Fitting a nanobody to PhoU

The nanobody in this study covers a mostly helical surface of PhoU, the phosphate-specific transport system accessory protein from Bacillota, where nonpolar side chains lie among charged and polar ones. All structures and changes in binding described here come from computation, not from measurement.

Target sequence: MVRHAFDVSLENLNLDLVRMASAVEKSIDQSILALKNKDIELAKKVVEEDDIIDDMNAEIEAKCIRLIATQQPLAKDLRLITSILKMITDLERIADQSADISELMLNIREEDYIKPLIDVPKAAEVAREMVKEAIDAYVNKDVELAKKVCKKDEIVDEYYETILMDLKNLMKKNPDNIEQGIILIQVAKYIERISDHATNLAEWVIYIITGKHETLNF

Starting nanobody: QWQLVESGGGLVQAGGSLRLSCTASGFTGGFFLIGWYRQTAGNEREWVAFILKNGEILYADSVEGRFTISRDNAKNTVYLQMNSLKPEDTAVYYCAALAMNGEVGLLQFYWGQGTPVTVSS

Computed backbone of the complex, before any changes:
């Protein structure tokens, strides 16, 4: 394998990965903005544009496999490409969760939410930041930033617990709140899943750099 | 877990044809590619032709237009039709699959035993 040609190919993959991550971050932001403002047209756009992210995933996957097949990389380089393949899977799942949030919002028939949406956007912003920081850690080979991302999952978990408790109380006080309460609980769960996938991204970055893959439990 | 068994190699005159077969068994997961590599004495294995997971087919420049790779999913078999053979095609041909080894966490090539092909001038 010619190391310089391999490095050029990796740089192109890095650009594609960053481009995909940016599209995923936008999907998170737009899904929450649509939810916050009950913006039906923006929610439909988020759902429709998920196909673009699916295409990015397929293109990056094909590039990774062609590189392995034609250049037969060893050990450390296989670890890198394997990690890229895993990272794009997590990114695609994050985009799926964002589209699912928009799908859920489209099913809420009431004009008003049963409570102000304060903690949901805050949790989503932390999750989006975790995605950005994981990719920044990848680009900069920054193990400490990747570890910081893994610890931020605790912040989203705390928001999820708070949101869940508040919604349960509203459902207990007034059964008319049950249908929307269930939908909003599921929105919070999808945000929690976004942060879990962002933690996986950071763990793959740590694996690329150190050769150790650890499941971080919080 | 994976077992790849090649057949169809042999001795052939220049300009002739051979068809190689590779039957895969023990498959329990997905693969990223399946196809053929070859190795001449004293050299590293080189790629010949693949079918990728997405169905895309790739040929090395040295064989494009002469070799055709195909797959029979019902028989879990990959074929390499080699036409217009040249003496430089003489090599041991290996069936290979690329898949994730879940216990090691890496992509891994799985190889057949190899089938010799000799093209006489």

Numbering runs sequentially along each chain, without an antibody scheme. At the start, the nanobody's CDR1 loop covers target I65 and A69, CDR2 forms salt bridges with target E61 and R66, and CDR3 spreads from target I68 to T82 and Y207. Every swap is in the nanobody, and each mutant is built on and compared with the running best, initially the starting design.

What happens with L to F at position 52?

Result: Predicted binding is greatly reduced. In CDR2, L52 rests against target I65 and R66, whereas the mutant has no reliable bound model. The rigid ring may be too bulky here.

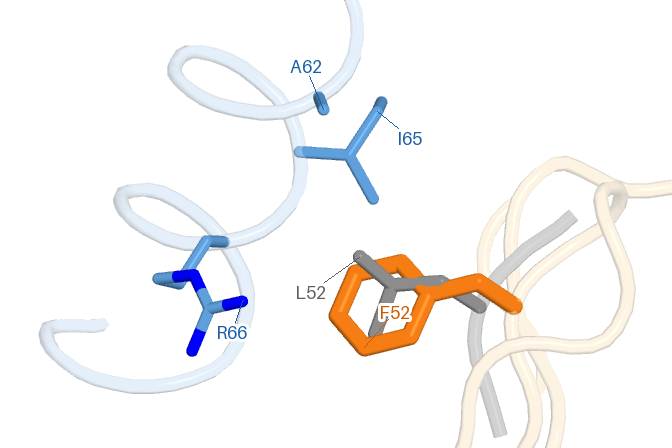
L to F at position 52 near target A62, I65 and R66, with the old side chain gray, the new one orange and target residues blue. Throughout, dashed lines are the polar contacts of just the one model drawn; the text follows the consensus of the predictions, so the two can differ.

What does K to Y at position 53 do?

Result: Predicted binding is essentially unchanged, and the swap is not kept. K53 in CDR2 forms a salt bridge with target E61. Tyrosine instead hydrogen bonds to target E61 and the A62 backbone and leans on E61 and I65, which may offset the lost charge pair.

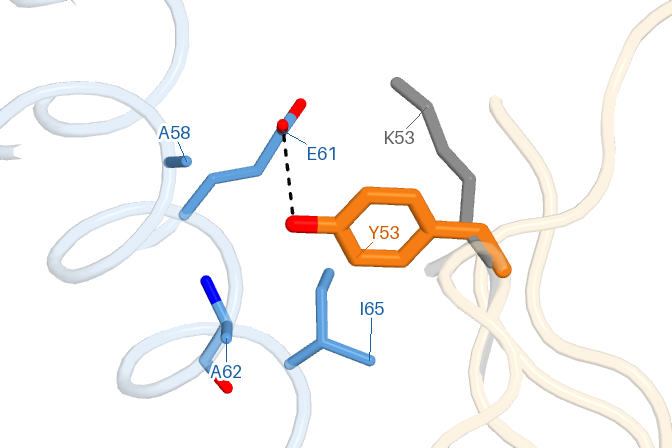
K to Y at position 53, with target A58, E61, A62 and I65.

How do L to W at position 52 and K to R at position 53 fare together?

Result: The modelled interaction gets weaker. The original pair contacts target I65, R66 and E61, but the mutant cannot be placed with confidence. Another large ring at 52 is a plausible cause, though neither swap is isolated.

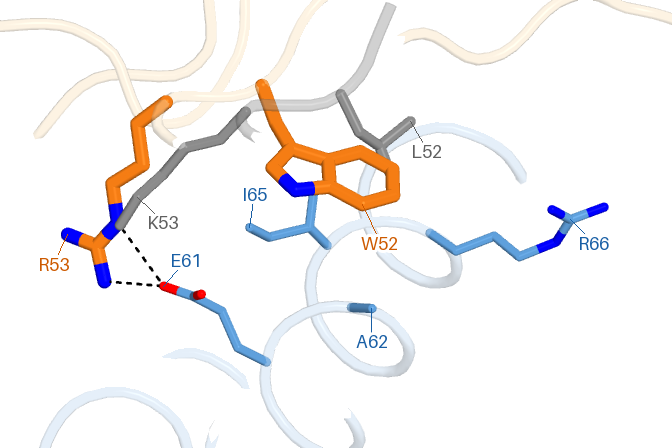
L to W at position 52 and K to R at position 53, with target E61, A62, I65 and R66.

What about L to I at position 106 with F to Y at position 109?

Result: This CDR3 pair is computed to be highly unfavorable. L106 lies against target R79 and Y207, and F109 against target I68. The swaps move a branch and add a hydroxyl, but without a dependable structure neither can be singled out.

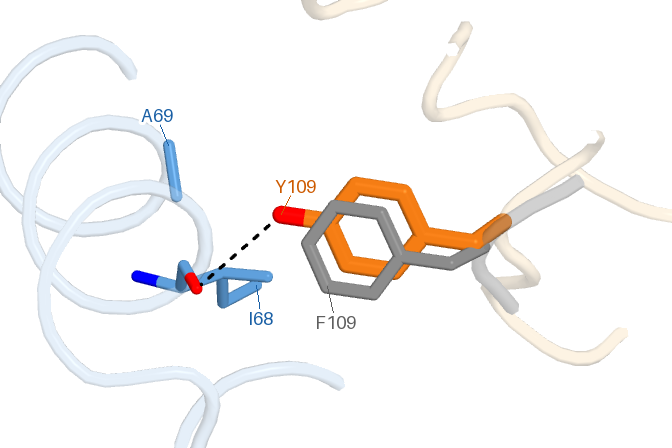
F to Y at position 109, with target I68 and A69.

How does F to I at position 109 affect the interface?

Result: Predicted binding is improved, and this mutant becomes the running best. The phenylalanine touches target I68, while the isoleucine meets Q72 in a target loop. A smaller nonpolar side chain may fit more easily, although the contacts alone do not explain the gain.

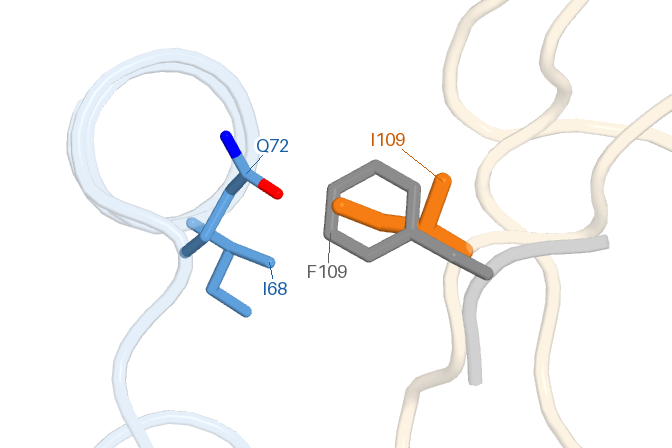
F to I at position 109, with target I68 and Q72.

What follows from G to L at position 105?

Result: The modelled interaction gets stronger, and L105 joins I109 in the running best. This CDR3 glycine only grazes target T82 and Y207. Leucine nestles against target W204, Y207, H213 and L216, and both it and nanobody V104 gain backbone hydrogen bonds to Y207. It probably buries this largely aromatic patch while steadying the loop.

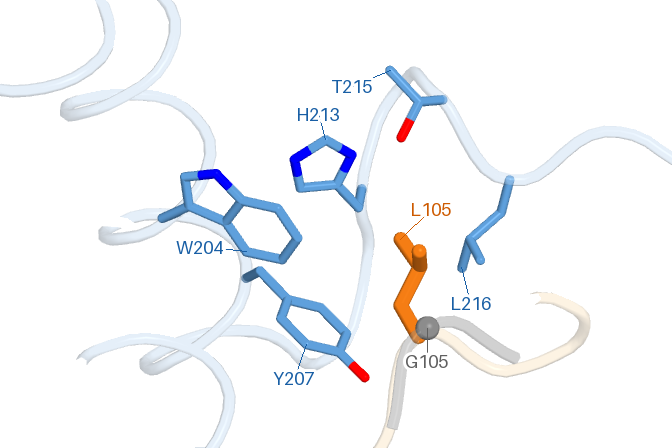
G to L at position 105, with target W204, Y207, H213, T215 and L216.

What is the effect of I to H at position 109?

Result: Predicted binding falls sharply. In the running best, I109 only brushes target I68 and Q72, yet histidine leaves no trustworthy complex. A polar ring may be poorly suited to the space beside nonpolar I68.

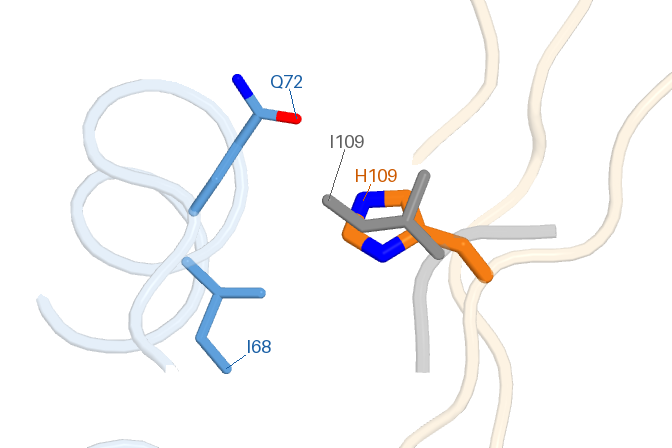
I to H at position 109, with target I68 and Q72.

What happens when F to I at position 32 accompanies K to N at position 53?

Result: The modelled interaction gets much weaker. F32 in CDR1 covers target I65 and L85, and K53 pairs with target E61. The mutant's placement is uncertain, and losing the ring, the charge or both could be responsible.

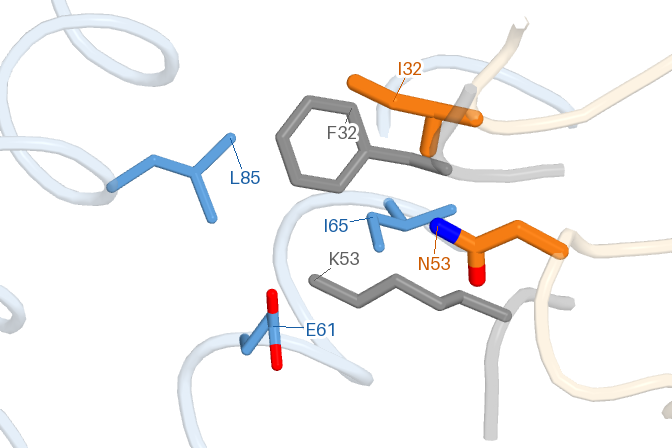
F to I at position 32 and K to N at position 53, with target E61, I65 and L85.

How does L to S at position 105 fare?

Result: Predicted binding is reduced. Serine still touches target W204 but gives up leucine's contacts with target Y207, H213 and L216, including the backbone hydrogen bond. It seems too small and polar to cover this patch.

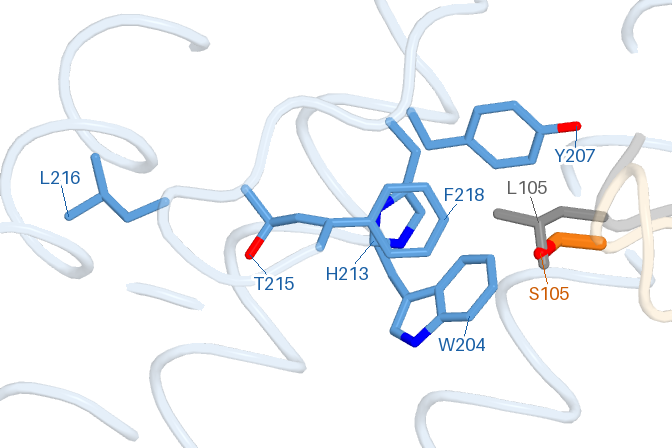
L to S at position 105, with target residues including W204, Y207, H213 and L216.

What does G to I at position 102 do?

Result: The swap is computed to be about neutral and is not carried forward. Neither residue at this CDR3 position makes lasting contact with PhoU, so the added side chain apparently has nothing to cover.

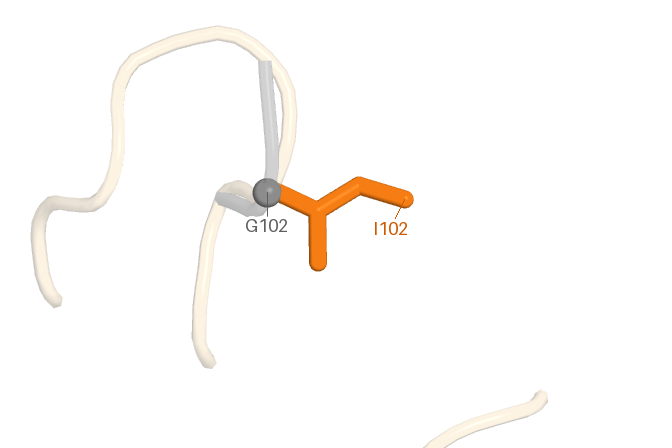
G to I at position 102, with no target residue near enough to draw.

What does K to Y at position 53 do with L105 and I109 in place?

Result: Predicted binding is greatly reduced. The salt bridge to target E61 gives way to simple contact, without the hydrogen bonds tyrosine makes in the starting design. The lost charge pair thus appears to go uncompensated, a reminder that a swap's effect can depend on the rest of the binder.

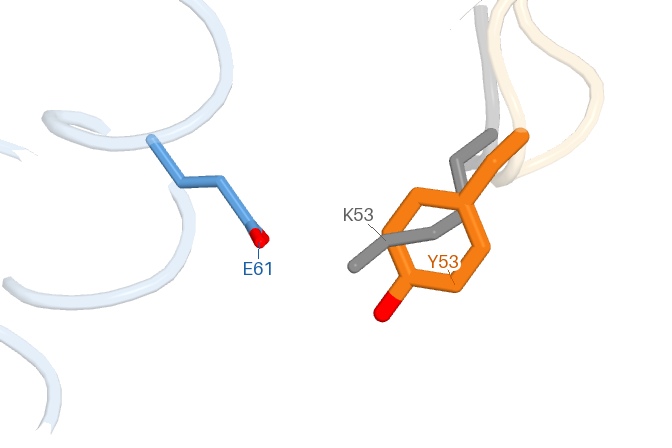
K to Y at position 53, with target E61.

What comes of L to G at position 106?

Result: The modelled interaction weakens greatly. L106 now sits against target L78 and R79, while glycine holds no steady contact. Nanobody F32 also loses target L85, M100 loses target T82, and V104 loses its hydrogen bond to target Y207. The leucine therefore seems to help seat the wider interface.

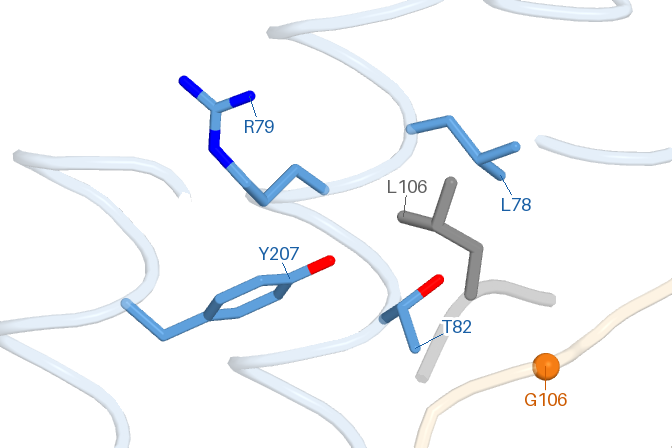
L to G at position 106, with target L78, R79, T82 and Y207.

What comes of L to W at position 106?

Result: The swap is computed to be strongly unfavorable. No convincing bound arrangement replaces leucine's fit against target L78 and R79. Tryptophan is probably too large, so this site appears sensitive to size in both directions.

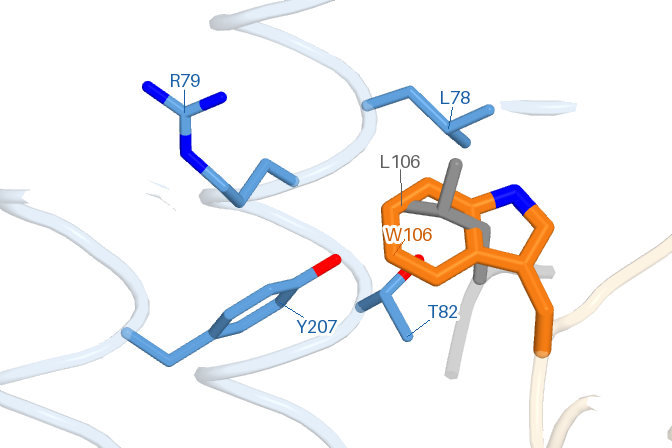
L to W at position 106, with target L78, R79, T82 and Y207.

How do M to V at position 100 and L to Y at position 105 combine?

Result: Predicted binding drops steeply. M100 in CDR3 reaches target T82 and K86, and L105 covers the patch around target Y207. Valine may be too short or tyrosine too bulky, but the swaps come together and the mutant's structure is uncertain.

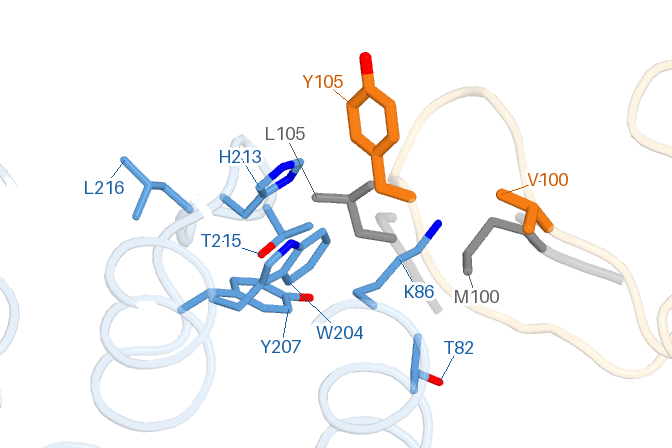
M to V at position 100 and L to Y at position 105, with target residues including T82, K86, W204 and Y207.

What about L to E at position 52 with K to R at position 53?

Result: The pair is computed to be favorable, and both swaps enter the running best. L52 at this stage touches target A62 and I65, whereas glutamate lies along target I65 and R66 and forms a salt bridge with R66. R53 preserves the bridge to target E61, and nanobody I109 settles against target I68. The new charge pair is a likely contributor, but neither swap is tested alone.

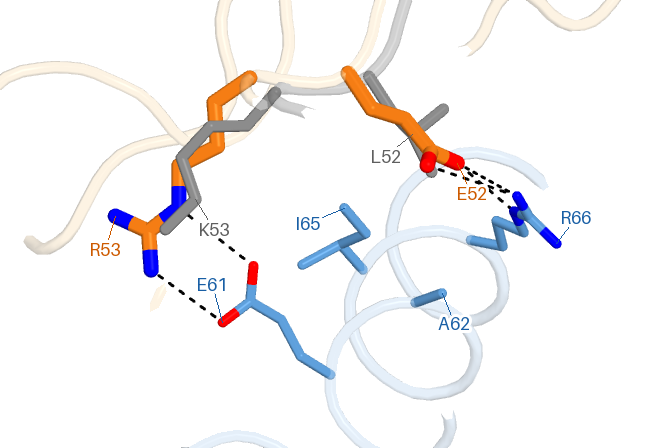
L to E at position 52 and K to R at position 53, with target E61, A62, I65 and R66.

What is the effect of M to F at position 100?

Result: Predicted binding stays about the same, so methionine is retained. Phenylalanine keeps the contacts with target T82 and K86 and also reaches target W204. An added contact does not necessarily bring a gain.

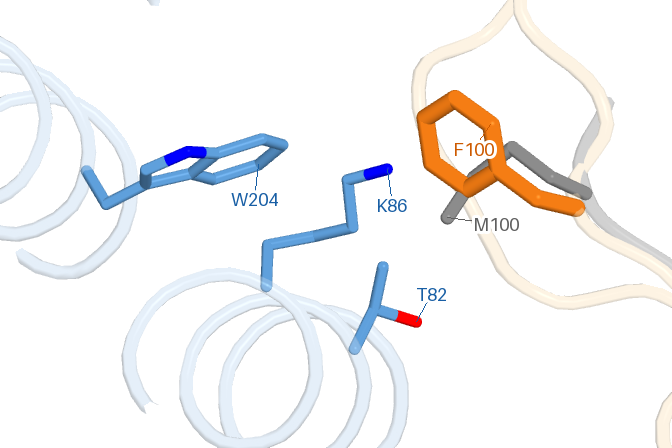
M to F at position 100, with target T82, K86 and W204.

What happens with L to D at position 58 plus M to F at position 100?

Result: The modelled interaction gets weaker. L58 in CDR2 leans on target R66, but aspartate finds no stable partner, and nanobody E52 loses its packing against R66. F100 still meets target T82 and K86. Since that swap is neutral alone, suspicion falls on position 58.

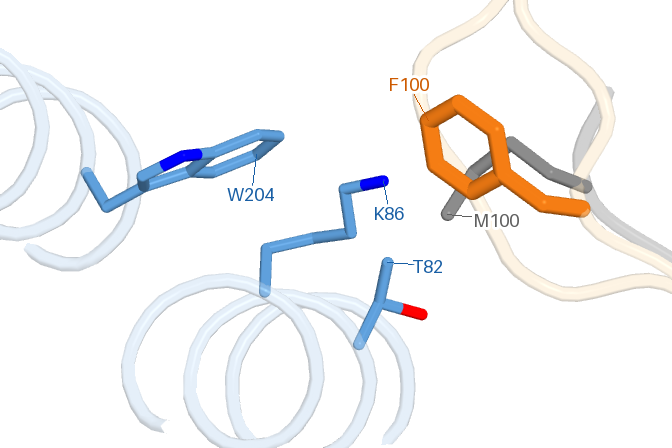
M to F at position 100 in the double mutant, with target T82, K86 and W204.

What does L to D at position 58 do by itself?

Result: Predicted binding is reduced, and the running best stands. Leucine's contact with target R66 disappears, and no salt bridge replaces it. Aspartate may be too short or badly aimed to pair with the arginine, whose long side chain also offers a surface for nonpolar contact.

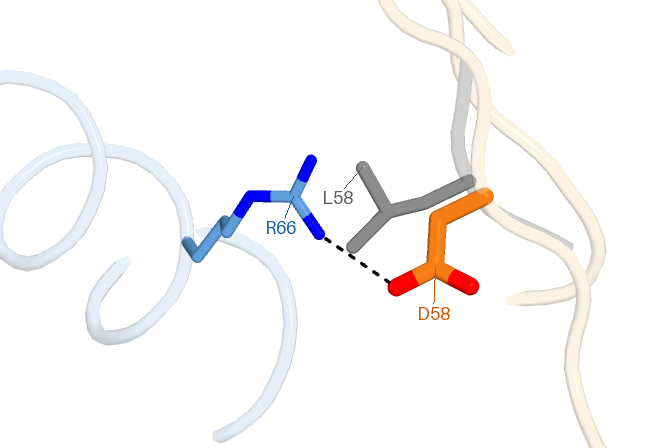
L to D at position 58, with target R66.

The best design overall carries L to E at position 52, K to R at position 53, G to L at position 105 and F to I at position 109. Its predicted binding is greatly improved over the start, and its interface is modelled with confidence.

Final nanobody: QWQLVESGGGLVQAGGSLRLSCTASGFTGGFFLIGWYRQTAGNEREWVAFIERNGEILYADSVEGRFTISRDNAKNTVYLQMNSLKPEDTAVYYCAALAMNGEVLLLQIYWGQGTPVTVSS

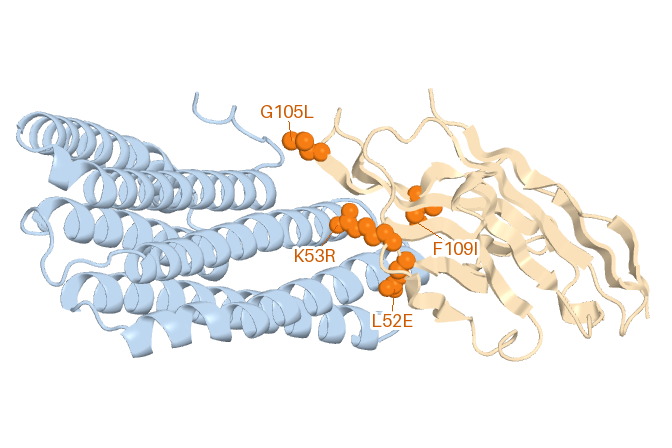
The final complex, with the target pale blue, the nanobody pale orange and side chains that differ from the start as orange spheres.

The predictions favor a binder that covers target I65, I68, A69 and T70 with nonpolar side chains, here F32, L33, W47, F50, L98 and L107, while framework Y37 and R45 add hydrogen bonds to target A69 and Q72. Apart from F32, these positions are untested. Alongside, the models favor matched charges: a positive residue at nanobody 53 facing target E61, and glutamates at 52 and 56 facing target R66, with leucine kept at 58.

In CDR3, the predictions favor medium-sized aliphatic side chains: leucine at 105 against target Y207 and H213, leucine at 106 against target L78 and R79, and isoleucine at 109 beside target I68. Position 100 accepts methionine or phenylalanine, and isoleucine at 102 adds nothing. The models argue against large rings at 52 and 106, loss of the charge at 53, aspartate at 58, serine at 105, glycine at 106 and histidine at 109.